# Nanobody variants against bacterial small ribosomal subunit protein uS8

Target, uS8: MGMTSDSIADLLTRIRNALMAEHLYVDVEHSKMREAIVKILKHKGFVAHYLVKEENRKRAMRVFLQYSDDRKPVIHQLKRVSKPSRRVYVSAAKIPYVFGNMGISVLSTSQGVMEGSLARSKNIGGELLCLVW

Starting nanobody, numbered sequentially along the chain: QVQLQESGGGLVQAGGSLRLSCAAAGRTFSDLTFGWFRQAPGKEREFVGTMNAGRGRTYYADSVKGRFIISRDNAKNTVYLQMNSLKPEDTAVYYCAADSIEDPPYGGYPYWGQGTQVTVSS

Backbone model:
């Protein structure tokens, strides 16, 4: 699997495709950045759980997907914002609200990767990685 | 920095019920995501279910879906595992695990309780 230009976009696409296929989980290559994003999604209830496993001396991540009672994905949309070709940075004051409290933003900040509401409460801006609702 | 303590294990007859408790301390309860795991003798530790901090959603392993229910009491900083319709194959040490959104990614759950034994007799 040669993903060379946007590892975050690849992660989001693999999750989206697995949700569309109604899979119980999706396996992706592990990285600290990918895990940081998935940890936020888990914390906010957009995904159910994840495991990190060593496989052939590489670390893989299994992300367990979340569906509502009528079998629709809890995640409605995954939108990549900042891209390697065009980075997007926002101040704390300009961190977007995503459908009020129904969605989230994810930022890379000087204090690490965090959800937008947390970054706003800490008065910290950063690179706006993605939106999830 | 998160202390977890399970309780409520014991001996029960097949078809019976038990409720396990997991008391959490050391961090803000709302910042924690919890998982329940179990390990039977001679087997690898297996995922049972999880409750995330945010939306209050739960997720269960297929082997326990419909029989086990995770809930929490925010006033007591406690997560529960209600186990119904117990079978001998549910016999295991049950562990509570937690992860904090305030910590960097760990590659799983960094905080674990000591475990509590559940034995289901036929």
């Amino acid at each position: 699997m040669g993903m060379t230009s946007d590892s975050i976009a690849d992660l989001l696409t693999r999750i989206r495709n697995a949700l569309m296929a109604e899979h119980l989980y999706v396996d992706v290559e592990h990285s600290k950045m990918r895990e940081a994003i998935v940890k936020i999604l888990k914390h906010k209830g957009f995904v159910a759980h994840y495991l990190v496993k060593e496989e052939n001396r590489k670390r893989a991540m299994r992300v367990f997907l979340q569906y509502s009672d009528d079998r629709k994905p809890v995640i409605h949309q995954l939108k990549r914002v900042s891209k390697p070709s065009r980075r997007v940075y926002v101040s704390a004051a300009k961190i977007p609200y995503v459908f009020g409290n129904m969605g989230i933003s994810v930022l890379s900040t000087s204090q690490g990767v965090m959800e937008g509401s947390l970054a706003r409460s800490k008065n910290i801006g950063g690179e706006l990685l993605c939106l999830v609702w | 920095q998160v202390q977890l303590q399970e309780s409520g294990g014991g001996l029960v007859q097949a078809g019976g019920s038990l409720r396990l408790s997991c008391a959490a301390a050391g961090r803000t309860f709302s910042d924690l995501t919890f998982g329940w795991f179990r390990q039977a003798p001679g087997k690898e530790r297996e995922f049972v279910g999880t409750m995330n901090a945010g939306r209050g959603r739960t997720y269960y392993a297929d082997s326990v879906k419909g029989r086990f229910i995770i809930s929490r009491d925010n006033a007591k900083n406690t997560v529960y595992l209600q186990m119904n319709s117990l079978k001998p194959e549910d016999t295991a040490v049950y562990y509570c695990a937690a992860d904090s959104i305030e910590d960097p990614p760990y590659g799983g759950y960094p905080y674990w309780g000591q475990g509590t034994q559940v034995t289901v007799s036929s």

All structures and outcomes here are a model's predictions, and none is an experimental measurement.

## 1. I101F

Replacing I101 in the binder's CDR3 with phenylalanine scores below the starting design, which serves as the first parent. The isoleucine rests against K39, I40 and H43 of the target, where a branched aliphatic group can cover the nonpolar parts of a helical surface. With phenylalanine, the model cannot place the binder reliably, so there are no new contacts to compare. A longer, rigid ring may fit this surface less well, and I101 stays.

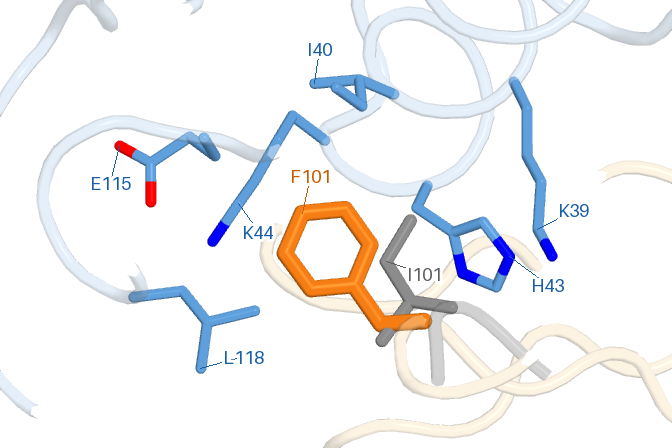
I101F beside target K39, I40 and H43, with the old side chain in gray, the new one in orange and target residues in blue. Here and below, any dashes link polar atoms that lie close in one sampled model; the text follows the consensus of the predictions, so the two can differ.

## 2. Y59L

The CDR2 replacement Y59L is predicted to destabilize the complex. In the parent, the binder's Y59 lies against A48 and F64, both on strands of the target. Leucine is also hydrophobic, but it is shorter and has neither a flat ring nor a hydroxyl. The variant's binding position is uncertain, which leaves only an inference: this patch may need the reach and shape of tyrosine as well as a nonpolar surface. The parent is kept.

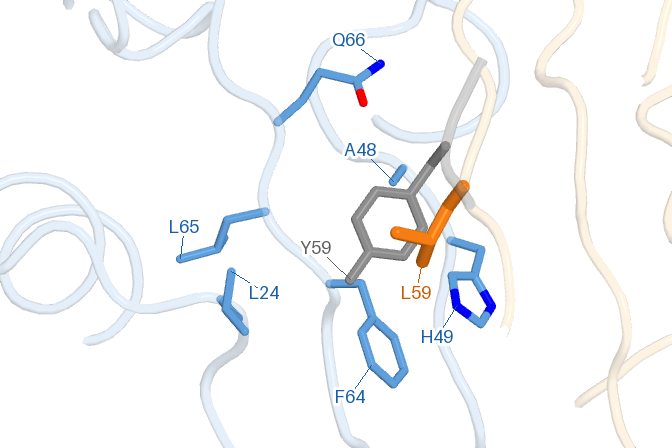
Y59L with target A48, H49 and F64 among the surrounding residues.

## 3. G107Y

Tyrosine in place of the binder's G107 is disfavored by the calculation. This CDR3 glycine uses its backbone to hydrogen-bond with E35 on a target helix. Having no side chain, glycine can approach a surface closely and adopt backbone angles that strain other residues. A large aromatic group could interfere with either property, although the variant gives no dependable structure in which to check. Glycine is retained.

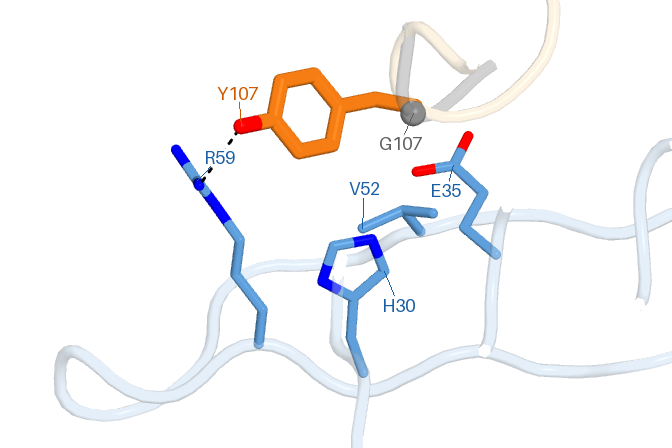
G107Y near target H30, E35, V52 and R59.

## 4. P105I

Predicted binding is reduced when the binder's P105, also in CDR3, becomes isoleucine. The proline ring sits against target E35 and A36, and its neighbors in the loop make backbone hydrogen bonds to E35 and K39. Isoleucine preserves nonpolar character but gives up the ring that restricts the backbone. No convincing binding arrangement emerges for it. Proline may be holding the loop in a shape that suits the helix, and it remains in the parent.

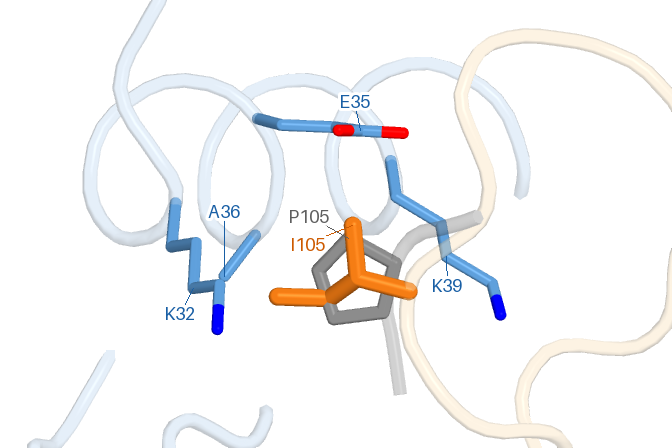
P105I alongside target K32, E35, A36 and K39.

## 5. G107E

A glutamate at binder position 107 is expected to hurt. It puts a negative charge on a residue whose backbone, in the parent, bonds to the target's negatively charged E35. The model does not settle on a bound structure, so repulsion is only a possibility. Since uncharged tyrosine also scores below glycine, the simpler inference is that this part of CDR3 needs glycine's small size or backbone freedom. The replacement is dropped.

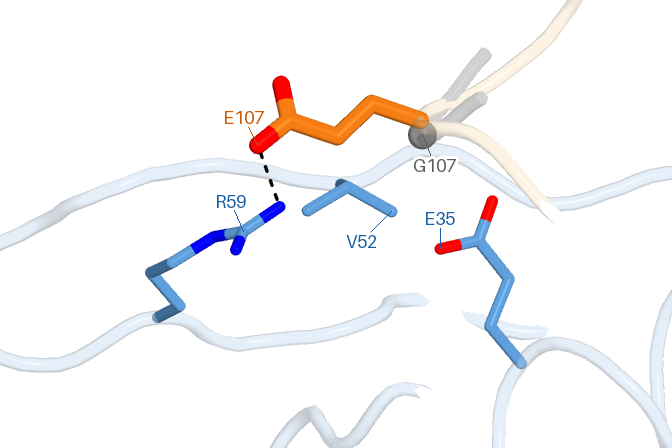
G107E with target E35, V52 and R59.

## 6. D31Y

D31Y, in the binder's CDR1, scores above the parent. The aspartate only grazes target H43, whereas the tyrosine reaches L118, a hydrophobic helix residue that suits an aromatic ring. Other contacts shift too. The binder's N52 comes against target H43, and its Y109 gains a hydrogen bond to target K42. Meanwhile, binder D99 loses its salt bridge with K42, and binder Y106 loses its backbone hydrogen bond to target E35.

The predicted gain could come from the new ring, the removal of aspartate or the wider rearrangement, and this comparison cannot separate them. The D31Y variant becomes the parent.

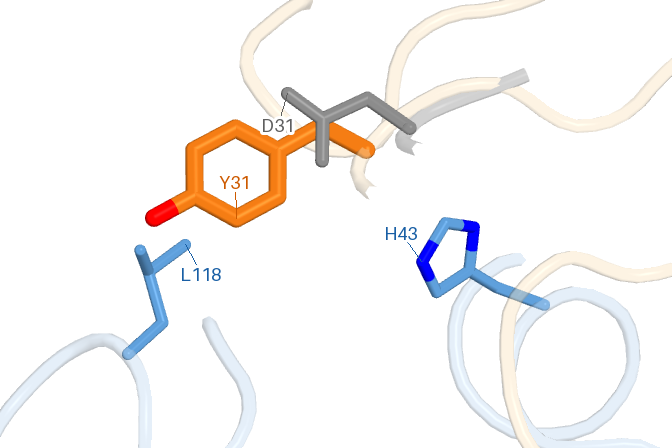
D31Y with target H43 and L118.

## 7. T33W

Changing the binder's T33 to tryptophan is strongly disfavored by the calculation. In the current parent, this CDR1 threonine makes only light contact with target K42 and H43. Tryptophan offers far more surface, but the model can no longer dock the binder with confidence. Its bulky, rigid ring system may be a poor match for the space beside these polar side chains. A light contact does not necessarily mean there is room for a large residue, and the parent stands.

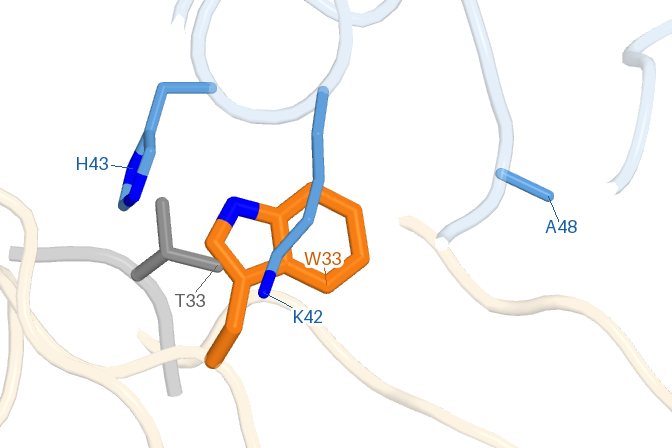
T33W near target K42, H43 and A48.

## 8. S30R

With S30R in CDR1, predicted binding is essentially unchanged. The binder's serine just brushes target H43, and arginine does no more despite its length and positive charge. Elsewhere, binder R55 loses its contact with target K44, with no clear effect on the outcome. The side chain at position 30 appears to be peripheral to the interface, which would explain why so large a chemical change matters so little. S30 is kept.

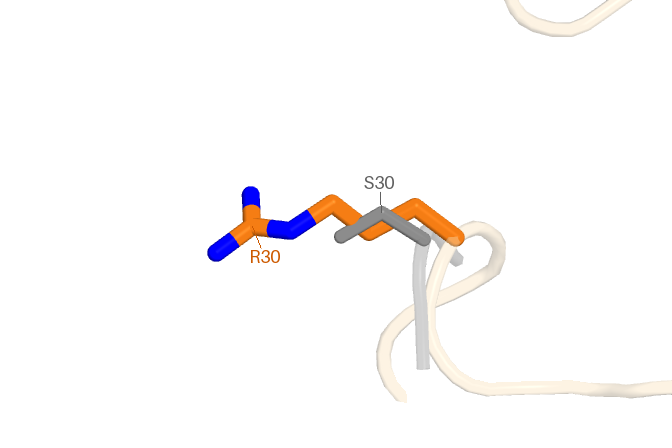
S30R on the binder, with no target residue close enough to be drawn.

## 9. P105S

Serine at binder position 105 scores far below the parent. The proline it replaces lies against target E35 and A36, and a small polar side chain supplies neither its nonpolar surface nor its backbone restraint. The resulting complex is too uncertain for its contacts to be read. Together with the isoleucine variant, this suggests that the proline ring itself matters, with the loss of nonpolar surface perhaps adding to the cost. The parent is unaltered.

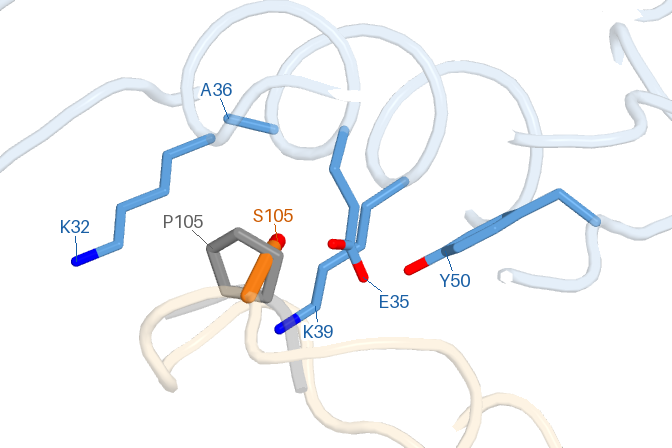
P105S with target K32, E35, A36, K39 and Y50.

## 10. D103K

The CDR3 charge reversal D103K is predicted to destabilize the complex severely. In the parent, the binder's D103 hydrogen-bonds to target K39 through its backbone. Lysine has the same backbone groups, but it brings a positive charge toward a helix that already carries K32, K39 and K42. Repulsion or a change in loop shape could account for the result, though the variant has no trustworthy bound model to tell them apart. Even a residue that binds through its backbone can be sensitive to replacement, and D103 stays.

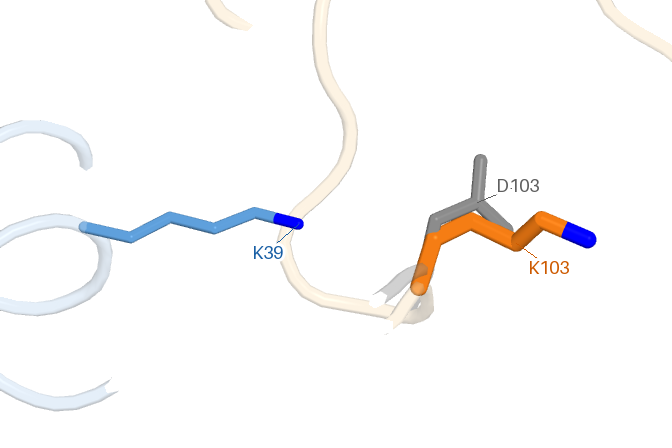
D103K next to target K39.

## 11. S100R

Replacing S100 in CDR3 with arginine reduces predicted binding. The backbone hydrogen bond from this binder position to target K39 survives, and the neighboring D99 even regains its salt bridge with target K42 and adds contact with H43. However, the binder's Y31 comes away from target L118, its A53 from H43 and its I101 from K39.

The losses span all three CDRs, suggesting that the long, positive side chain shifts how the binder sits on this lysine-rich helix. The recovered salt bridge does not appear to compensate, and serine is retained.

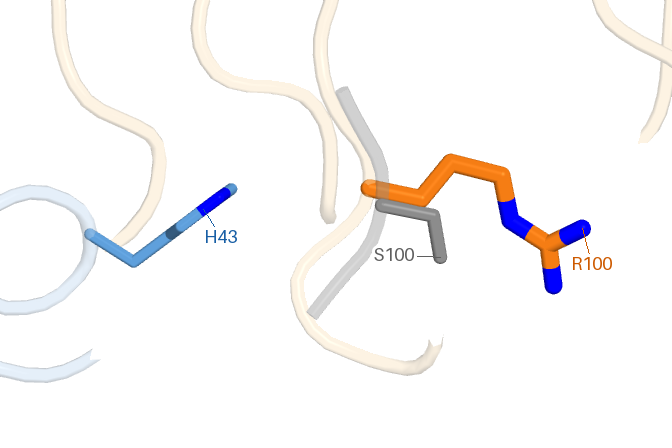
S100R near target H43.

## 12. P105R

P105R in the binder's CDR3 is expected to hurt. Arginine could in principle pair with target E35, against which the proline sits, but target K32 and K39 are also nearby and share its positive charge. The prediction offers no well-defined complex, and so no evidence of such a salt bridge. As with isoleucine and serine, losing proline's compact, constrained shape is a plausible cause. The replacement is not carried forward.

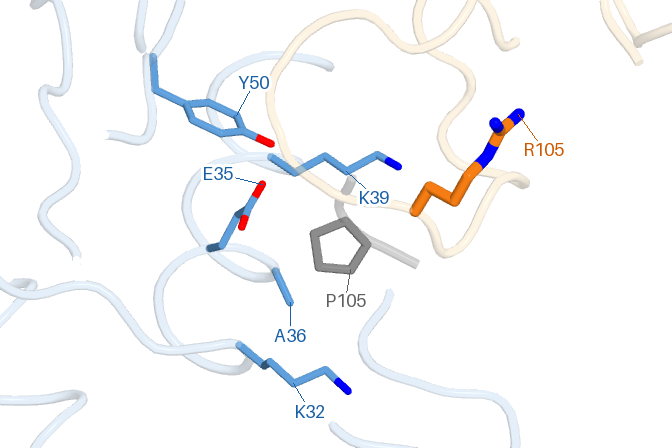
P105R among target K32, E35, A36, K39 and Y50.

## 13. Y31S

The Y31S variant scores about level with the parent. Shrinking this CDR1 residue removes the contact with target L118 and leaves only a glancing one with H43. In exchange, binder N52 gains a hydrogen bond to the backbone of target V47, and binder D99 recovers its salt bridge with target K42.

The L118 contact therefore looks dispensable. Because serine does about as well as tyrosine, the earlier gain may owe something to removing aspartate, or the two residues may reach similar results through different contacts. With no clear advantage for serine, Y31 remains.

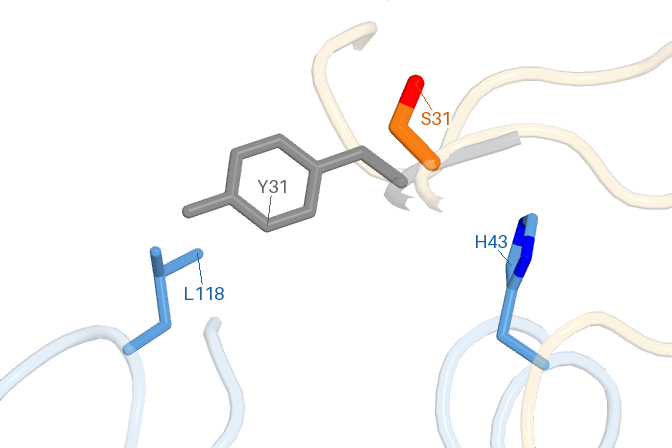
Y31S with target H43 and L118.

## 14. T33E

Predicted binding is improved by T33E in the binder's CDR1. Where threonine makes only slight contact with target K42 and H43, glutamate forms a salt bridge with K42 and a hydrogen bond with H43. The binder's T50 also comes against K42 and hydrogen-bonds to it.

Glutamate is slender and flexible, and its carboxylate complements both a lysine and a histidine. Set beside the tryptophan variant, this suggests that the site rewards reach combined with matching charge, and has little use for bulk. The variant, carrying Y31 and E33, becomes the parent.

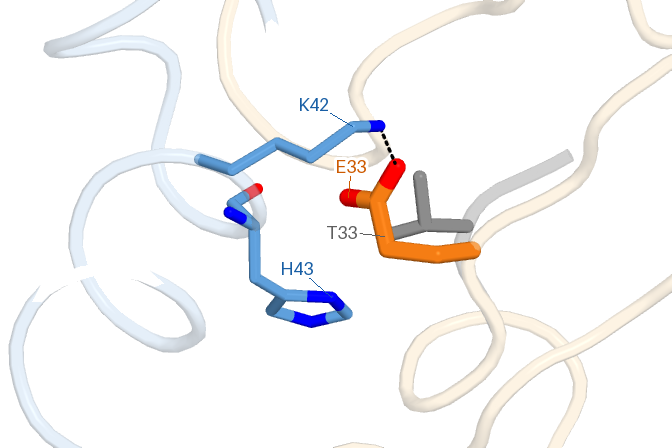
T33E with target K42 and H43.

## 15. P105Y

Tyrosine at binder position 105 is predicted to destabilize the complex greatly. The parent's proline still rests against target E35 and A36, while the tyrosine variant cannot be positioned with any certainty. The larger ring may crowd the helix, and it does not restrain the backbone as proline does. Aliphatic, small polar, charged and aromatic replacements have now each scored below their parents, which points to a specific need for proline. P105 is kept.

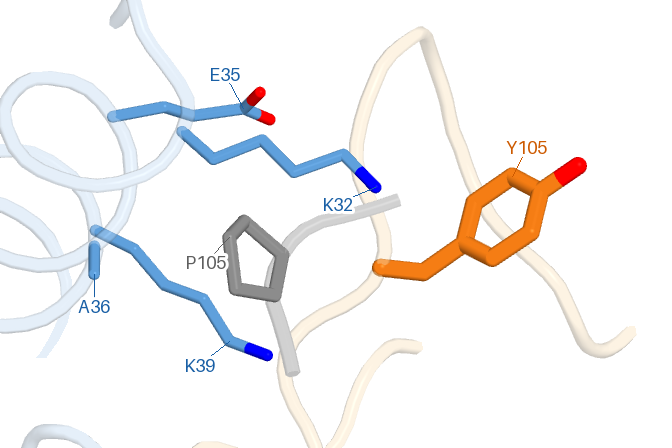
P105Y, with the variant laid onto the earlier design's pose, near target K32, E35, A36 and K39.

## 16. R57Y

The CDR2 replacement R57Y is favored by the calculation. In this parent, the binder's arginine lies against target Q66 alone. Tyrosine keeps that contact and also covers G45 and V74, all in loops of the target. A flat ring can lie close over a glycine and offers a nonpolar face to valine, so it probably suits this uncharged patch better than a flexible, charged side chain. The replacement is carried forward.

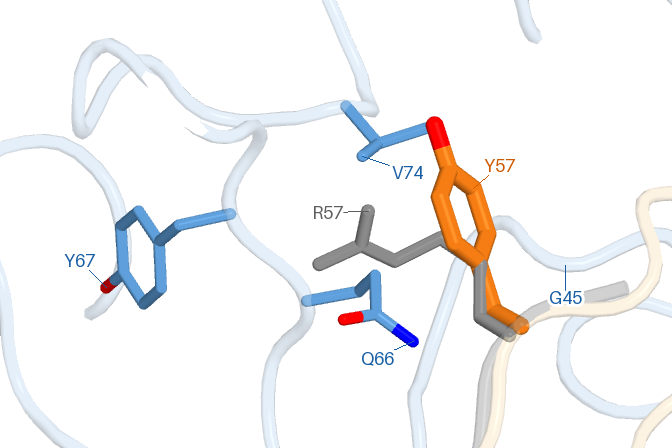
R57Y with target G45, Q66, Y67 and V74.

## The resulting design

The best design combines D31Y, T33E and R57Y. It scores far above the starting nanobody, and its interface is predicted with confidence.

Final sequence: QVQLQESGGGLVQAGGSLRLSCAAAGRTFSYLEFGWFRQAPGKEREFVGTMNAGRGYTYYADSVKGRFIISRDNAKNTVYLQMNSLKPEDTAVYYCAADSIEDPPYGGYPYWGQGTQVTVSS

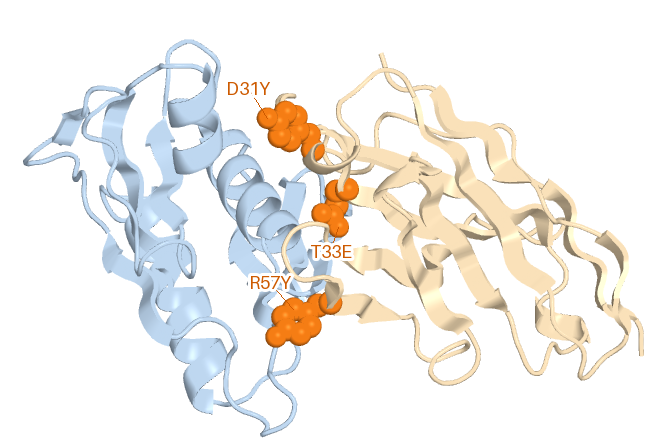
The final complex, with the target in pale blue, the binder in pale orange and the side chains that differ from the start as orange spheres.

## What the predictions favor against uS8

The interface centers on the target helix bearing E35, K39, K42 and H43. The predictions favor acidic binder residues facing its lysines: E33 pairs with K42 and hydrogen-bonds to H43, while D99, never varied here, pairs with K39. The binder's T50 and Y109 add hydrogen bonds to K42.

CDR3 meets the same helix largely through backbone hydrogen bonds, from S100 and D103 to target K39 and from G107 to target E35, so its shape probably matters as much as its chemistry. The calculation prefers proline at 105, glycine at 107 and isoleucine over phenylalanine at 101.

On the neighboring loops and strands, it favors aromatic residues from CDR2: Y57 over target G45, Q66 and V74, and Y59 over A48, H49 and F64. The CDR1 edge is more permissive, accepting serine or arginine at 30 and tyrosine or serine at 31.

The predictions argue against positive side chains at binder positions 100 and 103, a bulky ring at 33, leucine in place of Y59, and giving up P105 or G107.